# Changes to a minibinder against Conserved virulence factor C

The target was Conserved virulence factor C, from Bacillota.

Target sequence: MKVQIRRMAVSLLAMIEKEKTLNYLKDALQDKSVTVRRTAGDAYSDLGFKSGLKDIYPLLNDKSPIVRWRAAMFIYEVGDESSLPYLYKYREDSSYECKLQKELAISRIEDGEEALGSVWKQMEMRDKS

Starting binder: MSKLLREAIEILENNLGALRVPESYEGYYYRKAAEDPSYTVSSWLEDLIRAAEDRDPDVFPGYSDDEIDGALKALKKLYKLIKEAE

Here is the predicted structure of the unmutated complex.
């Protein structure tokens, strides 16, 4: 019940598609529930703002691989060179999928490739995953 | 925790009857927003408020009048909160 309430509140606020919305959601990334943390991570990806990177980095070490994967995906989509220290710090991962996504983010950034950036493209990729 | 998130949680927790709003009406928001970029979360909440005032059984199936009145109070609080945040 309380988990579902917190998840619903995060989903409601995430409908406000503005950069300031991240300020409303960042504490949900630290929620005790995997469901709430995952929902907040999805909201960050849907919103797609680079300013959300600093809030996401701790999730690279989340105890849930679902949350770690979402963090690595977000950094792959919008990250830059400032992200590399965090990706290196949490580079090892017991989840093969998380390890691969982290390596993809590292490779894109190290090779100097531009961030994808598009909210629409990120939404399509989220829908396919 | 941000003030807005805490207040949204409190409104929803204190008005659990309002949380029975059908998932199909949430889907209505996404359909309208895809069709009309000017359709906002506060527009969606306003539509729910009107539906509650009208006792619309498609939006509030099986709700008693007391449950709809509780939902209406919660929806009005959420509307005010969201309108300021948008």
């Amino acid at each position: 019940m309380k988990v579902q309430i917190r998840r619903m509140a995060v989903s409601l606020l995430a409908m406000i598609e503005k950069e300031k919305t991240l300020n409303y959601l960042k504490d949900a990334l630290q929620d005790k529930s995997v469901t709430v943390r995952r929902t907040a991570g999805d909201a960050y990806s849907d919103l797609g703002f680079k300013s959300g990177l600093k809030d996401i980095y701790p999730l690279l070490n989340d105890k849930s691989p679902i949350v770690r994967w979402r963090a690595a995906m977000f950094i792959y989509e919008v990250g830059d060179e400032s992200s590399l220290p965090y990706l290196y710090k949490y580079r090892e991962d017991s989840s093969y999928e998380c390890k691969l996504q982290k390596e993809l983010a590292i490779s894109r950034i190290e090779d100097g490739e531009e961030a994808l950036g598009s909210v629409w493209k990120q939404m399509e990729m989220r829908d396919k995953s | 925790m941000s003030k807005l998130l805490r207040e949204a949680i409190e409104i929803l927790e204190n008005n659990l009857g309002a949380l029975r709003v059908p998932e199909s009406y949430e889907g209505y928001y996404y359909r309208k927003a895809a069709e009309d970029p000017s359709y906002t979360v506060s527009s969606w909440l306003e539509d729910l408020i009107r539906a509650a005032e009208d006792r619309d059984p498609d939006v509030f199936p099986g709700y008693s009048d007391d449950e709809i009145d509780g939902a209406l109070k919660a929806l009005k609080k959420l509307y005010k909160l969201i309108k300021e945040a948008e």

All structures and binding outcomes here are computed predictions, with no affinity measurements behind them.

## M1→Q and L5→H

The predicted binding call for M1→Q with L5→H was a large loss against the starting binder, the first incumbent. Binder M1 had hydrogen-bonded to target D27 through its backbone, while L5, in helix 1, lay against target A9, V10 and L13. The candidate could not be placed reliably. Polar histidine probably suited that greasy patch poorly, though the changes were not separated.

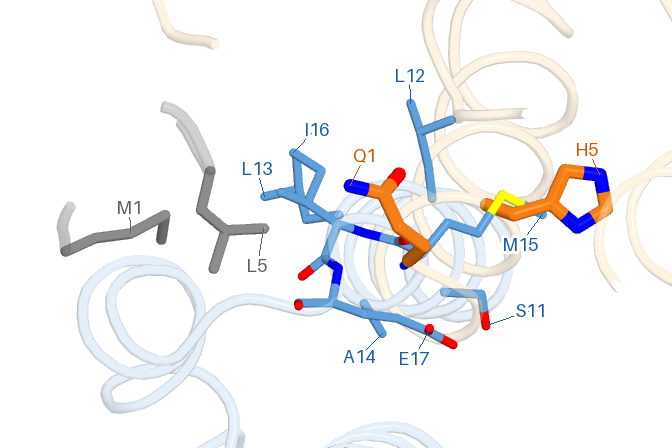
L5→H and M1→Q laid onto the earlier pose near target S11 through E17, with old side chains gray, new ones orange and target residues blue. Each close-up shows one of several predicted models, with close polar atoms joined by dashes; a bond that most other predictions lack is treated as absent in the text.

## E23→M and Y63→K

When it came to E23→M with Y63→K, predicted binding got much better. Binder E23, in helix 2, had made no lasting contact, but methionine reached target M8 and L12. Binder I9 also picked up target M1. Loop position 63 stayed off the target, so the new hydrophobic contact at 23 was the likelier cause. This candidate became the incumbent.

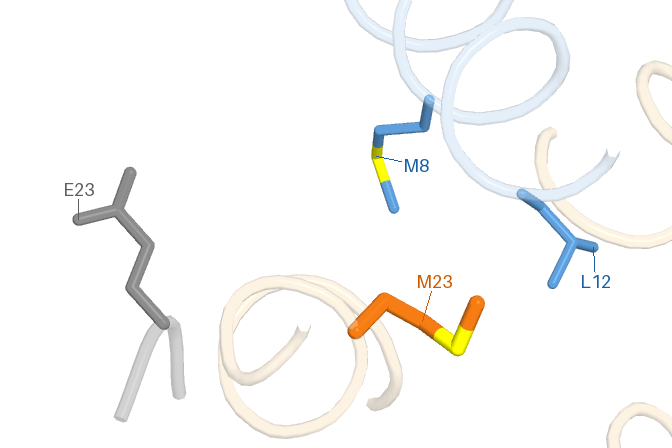
E23→M beside target M8 and L12, with the old binder laid onto the new pose.

## Y29→E and W44→F

The Y29→E, W44→F candidate was predicted to engage the target far less strongly than the incumbent. Binder Y29 and W44 had both rested against target M15, and Y29 had hydrogen-bonded to its backbone. No dependable pose emerged. Glutamate would replace a ring with a charge beside methionine, and phenylalanine would shrink the other ring; this pair alone could not apportion blame.

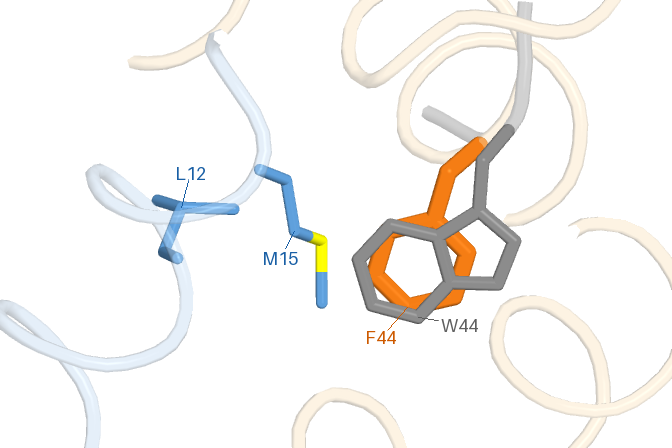
W44→F beside target L12 and M15.

## L5→I and Y30→M

The computed call for L5→I with Y30→M was a large loss. Binder position 5 kept target L13 but traded A9 for V10, and position 30 lost its faint touch on target M15 and E17. Isoleucine branches nearer the backbone and may have fitted the helix less well, but these small shifts did not explain so large a drop.

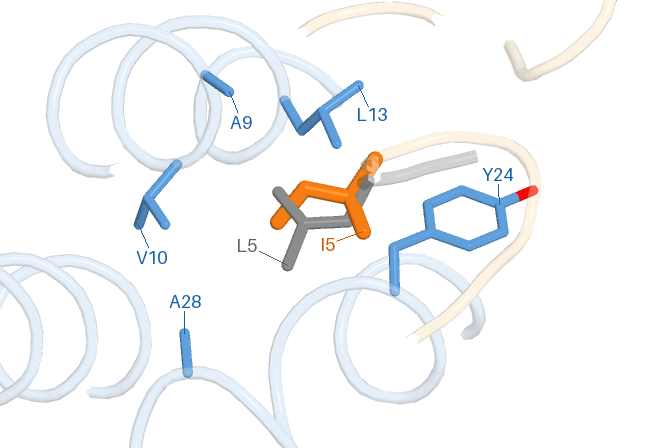
L5→I among target A9, V10, L13, Y24 and A28.

## M23→Q and A33→V

With M23→Q and A33→V, predicted binding got much worse. Glutamine gave up methionine's contacts with target M8 and L12, and binder E13, L16 and I82 lost contacts with target I5, M8 and L12, respectively. Position 33 stayed clear of the target. Glutamine is about as long as methionine, which suggested that position 23 needed nonpolar character as well as reach.

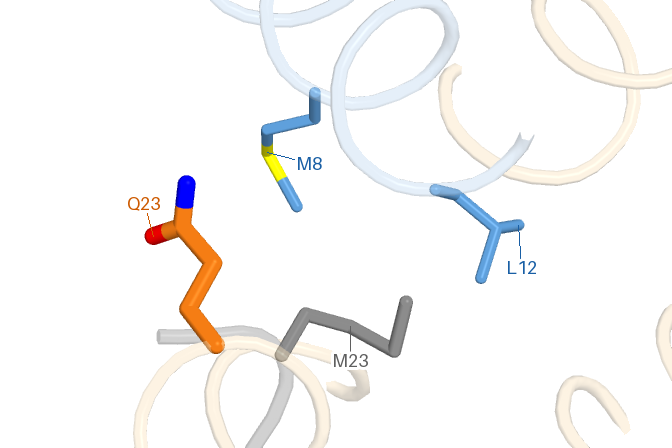
M23→Q beside target M8 and L12.

## P37→W and A85→R

The P37→W, A85→R candidate was modelled as binding far less strongly than the incumbent, and its placement was uncertain. Binder A85, in helix 4, had nestled against target Y24 and made a backbone hydrogen bond to K20. Arginine may have been too bulky there, or replacing P37, which made no lasting target contact, may have disturbed its loop.

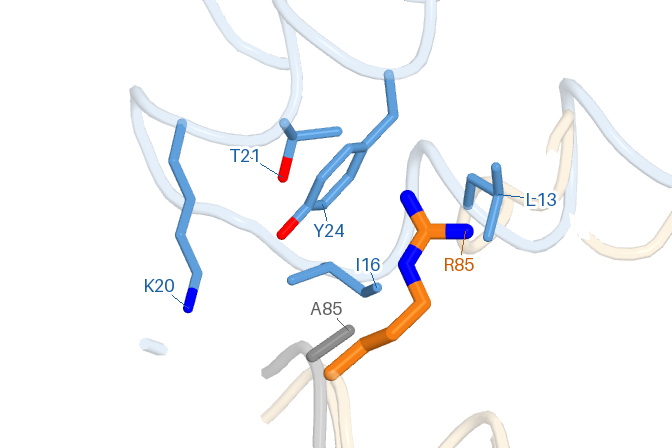
A85→R laid onto the earlier pose near target I16, K20 and Y24.

## Y30→L and L78→K

The predicted call for Y30→L with L78→K was a large loss. Binder Y30 had only grazed target M15 and E17, whereas L78, in helix 4, leaned on target L12. The candidate had no trustworthy pose. A charge against that leucine seemed the more probable cost.

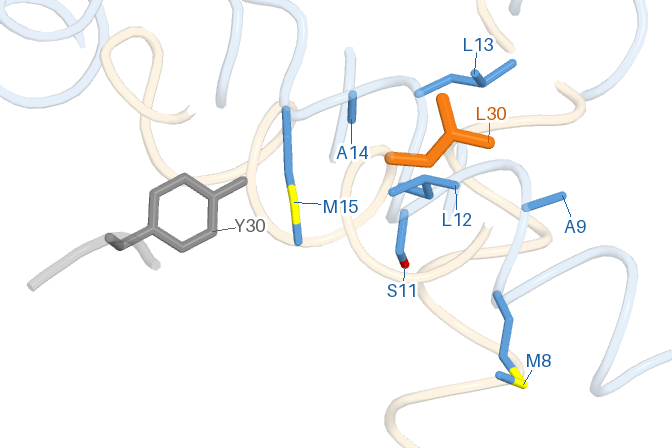
Y30→L laid onto the earlier pose near target S11, L12 and M15.

## W44→F

When it came to W44→F alone, predicted binding got better. Phenylalanine, in binder helix 3, kept the contact with target M15. Binder E26 gained a hydrogen bond to target S11, and Y29 gained one to E17, although I82 lost target L12. The smaller ring may have let helix 2 settle into place. The result also pointed to Y29→E as the culprit in the earlier pair. This became the incumbent.

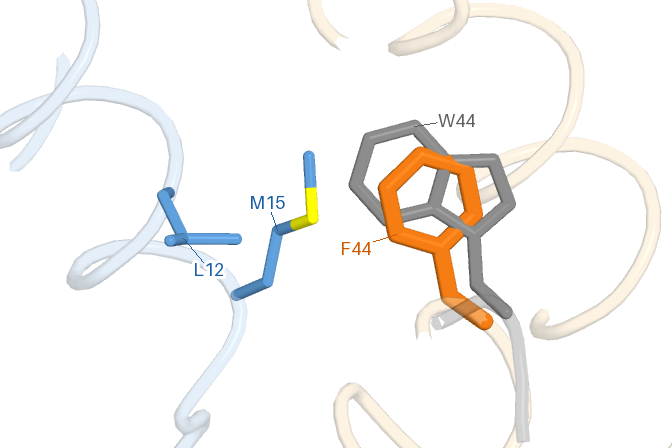
W44→F next to target L12 and M15.

## M1→F and L5→Q

The M1→F, L5→Q candidate was predicted to engage the target far less strongly than the incumbent, with no reliable pose. Binder M1's bond to target D27 had needed only backbone, but L5 had used its side chain to cover target A9, V10 and L13. The polar replacement at 5 was therefore the stronger suspect.

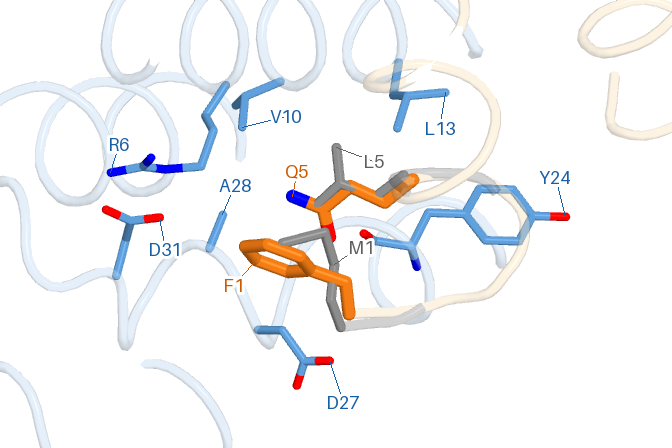
L5→Q and M1→F near target V10, L13, Y24 and D27.

## E26→D and Y30→R

The computed call for E26→D with Y30→R was a loss. Binder E26 had hydrogen-bonded to target S11 and lain against M15; aspartate, a carbon shorter, merely brushed M15. Position 30 exchanged light contacts with target A14, M15, E17 and D46 for a light one with W120, and binder Y29 lost its bond to E17. Keeping the charge at 26 apparently did not make up for lost reach, though arginine may have contributed.

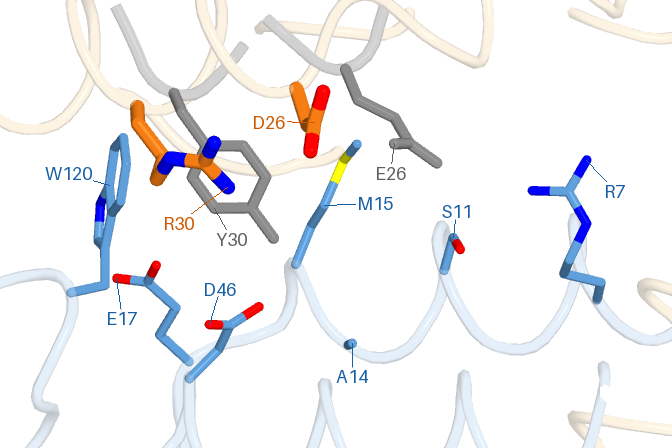
Y30→R and E26→D near target S11, M15, E17 and W120.

## L16→I and E86→L

With L16→I and E86→L, predicted binding stayed about where it was. Isoleucine kept binder position 16 against target I5 and M8. The hydrogen bond from position 86 to target K20 survived, as it used the binder's backbone. The incumbent was retained.

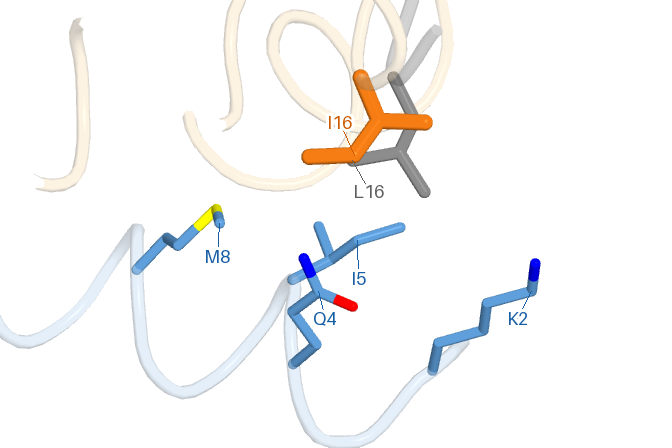
L16→I beside target I5 and M8.

## L5→S and L19→K

The L5→S, L19→K candidate was expected to bind far less strongly than the incumbent. The binder took a different pose, in which S5 only skimmed target S11 and M15 instead of covering A9, V10 and L13. Position 19 lost its slight contact with target M8. Both changes removed nonpolar surface, which plausibly undermined the original arrangement.

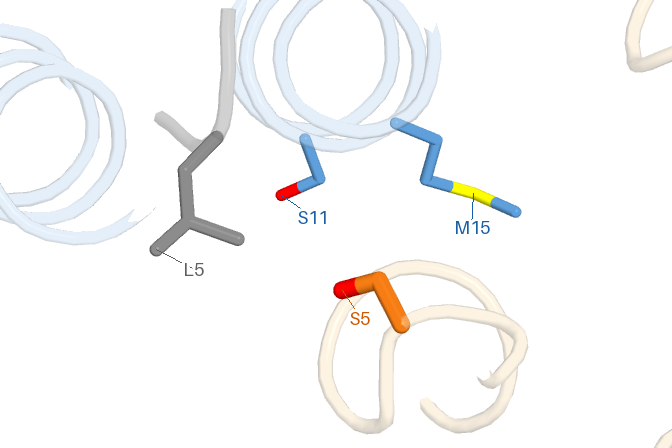
L5→S near target S11 and M15, with the old binder laid onto the new pose.

## L78→Y

The predicted call for L78→Y was a large loss. Binder L78 had sat against target L12, and with tyrosine the complex could not be modelled with confidence. Taken with the lysine candidate, this suggested a snug, nonpolar site unsuited to a bulky ring or a polar tip.

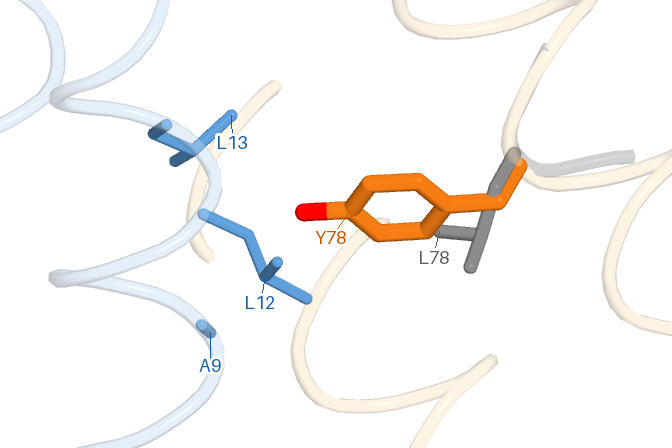
L78→Y near target A9, L12 and L13.

## E13→R and E26→L

When it came to E13→R with E26→L, predicted binding got much worse. Binder position 13 kept target I5 but lost M1. Leucine at 26 still met target M15 but could not hydrogen-bond to S11. Losing that bond may have mattered, as with aspartate, and arginine also brought positive charge toward a target helix carrying R6 and R7.

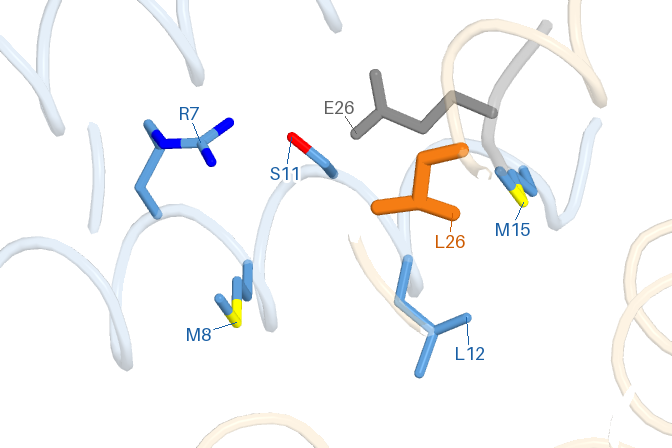
E26→L among target R7, M8, S11, L12 and M15.

## L5→M and Y29→M

The L5→M, Y29→M candidate was predicted to engage the target far less strongly than the incumbent. Binder M5 kept all of leucine's partners. M29 still touched target M15, but lost the hydrogen bonds to its backbone and to E17. Binder Y30 gained contacts with target S11 and M15, while S2, E26 and V41 lost contacts with target Y24, M15 and I16, respectively. The missing tyrosine hydroxyl was a plausible cause.

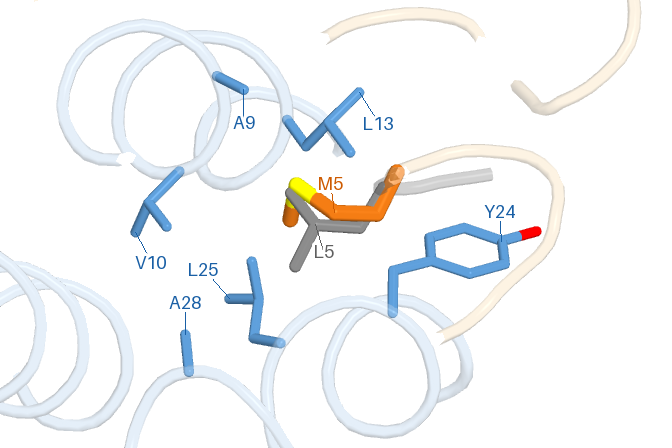
L5→M among target A9, V10, L13 and Y24.

## L4→P and P22→A

The computed call for L4→P with P22→A was a gain. Proline kept binder position 4 against target L13 and Y24. A22 reached target M8, where P22 had made no lasting contact, and binder A8 met target A9. Proline is generally tolerated in a helix's first turn, as at 4, but can distort one further along, as at 22. Either change might have helped, and both entered the incumbent.

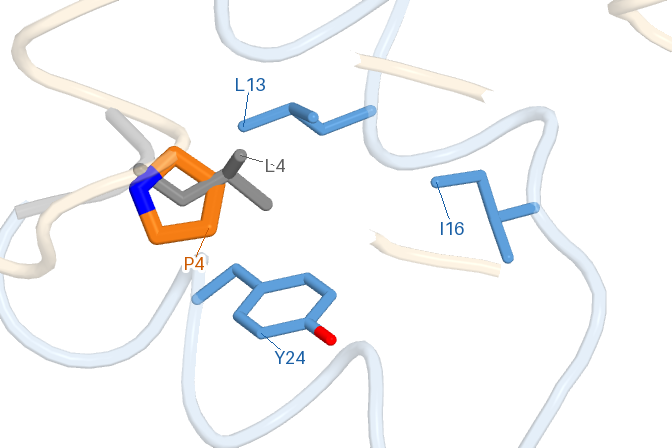
L4→P beside target L13, I16 and Y24.

## L78→K and I82→V

With L78→K and I82→V, predicted binding got much worse, and no credible pose was found. Binder L78 and I82 had covered target L12 and I16, respectively. Valine offered less reach, but lysine at 78 had now appeared in two heavy losses and was the likelier cause.

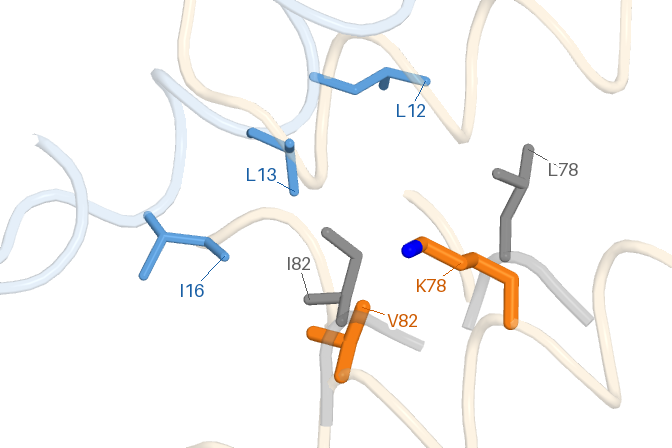
I82→V and L78→K laid onto the earlier pose near target L12, L13 and I16.

## The final design

The best design carried L4→P, P22→A, E23→M, W44→F and Y63→K. It was predicted to bind far better than the start, with a confidently modelled interface.

Final binder: MSKPLREAIEILENNLGALRVAMSYEGYYYRKAAEDPSYTVSSFLEDLIRAAEDRDPDVFPGKSDDEIDGALKALKKLYKLIKEAE

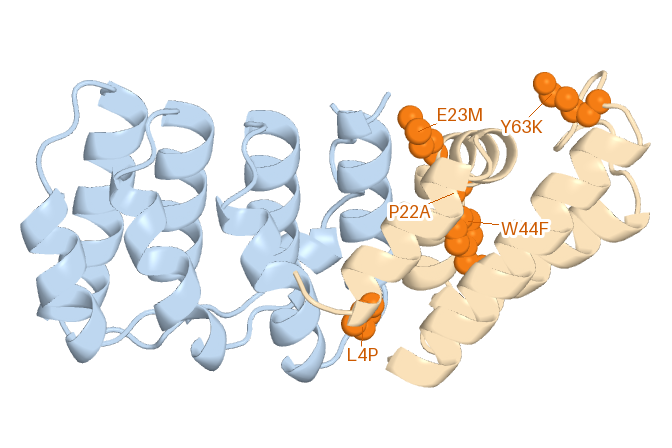
The final complex, with the target pale blue, the binder pale orange and changed side chains as orange spheres.

## What this target wants

The predictions favored nonpolar cover for the target's first helix, from I5 to I16. On the binder, that meant leucine at 5 against target A9, V10 and L13, methionine at 23 against M8, phenylalanine at 44 against L12 and M15, and leucine at 78 against L12. Binder I9, L12, L19, V41 and I82 filled out the surface, with the small A22 against target M8 and P4 and A85 against Y24.

Among polar contacts, they favored binder E26, which bonded to target S11 and finally formed a salt bridge with R7. They also favored Y29 beside target M15, although its earlier hydrogen bonds were absent from the final model. Backbone bonds tied the binder's ends to target K20, Y24 and D27.

The predictions argued against polar residues at binder 5 and 23, charge or extra bulk at 78 and 85, and replacing E26 or Y29. Even nonpolar substitutes at 5 appeared only in losing candidates. Most of these lessons came from paired changes, so the firmest were to prefer phenylalanine over tryptophan at 44 and leucine over tyrosine at 78.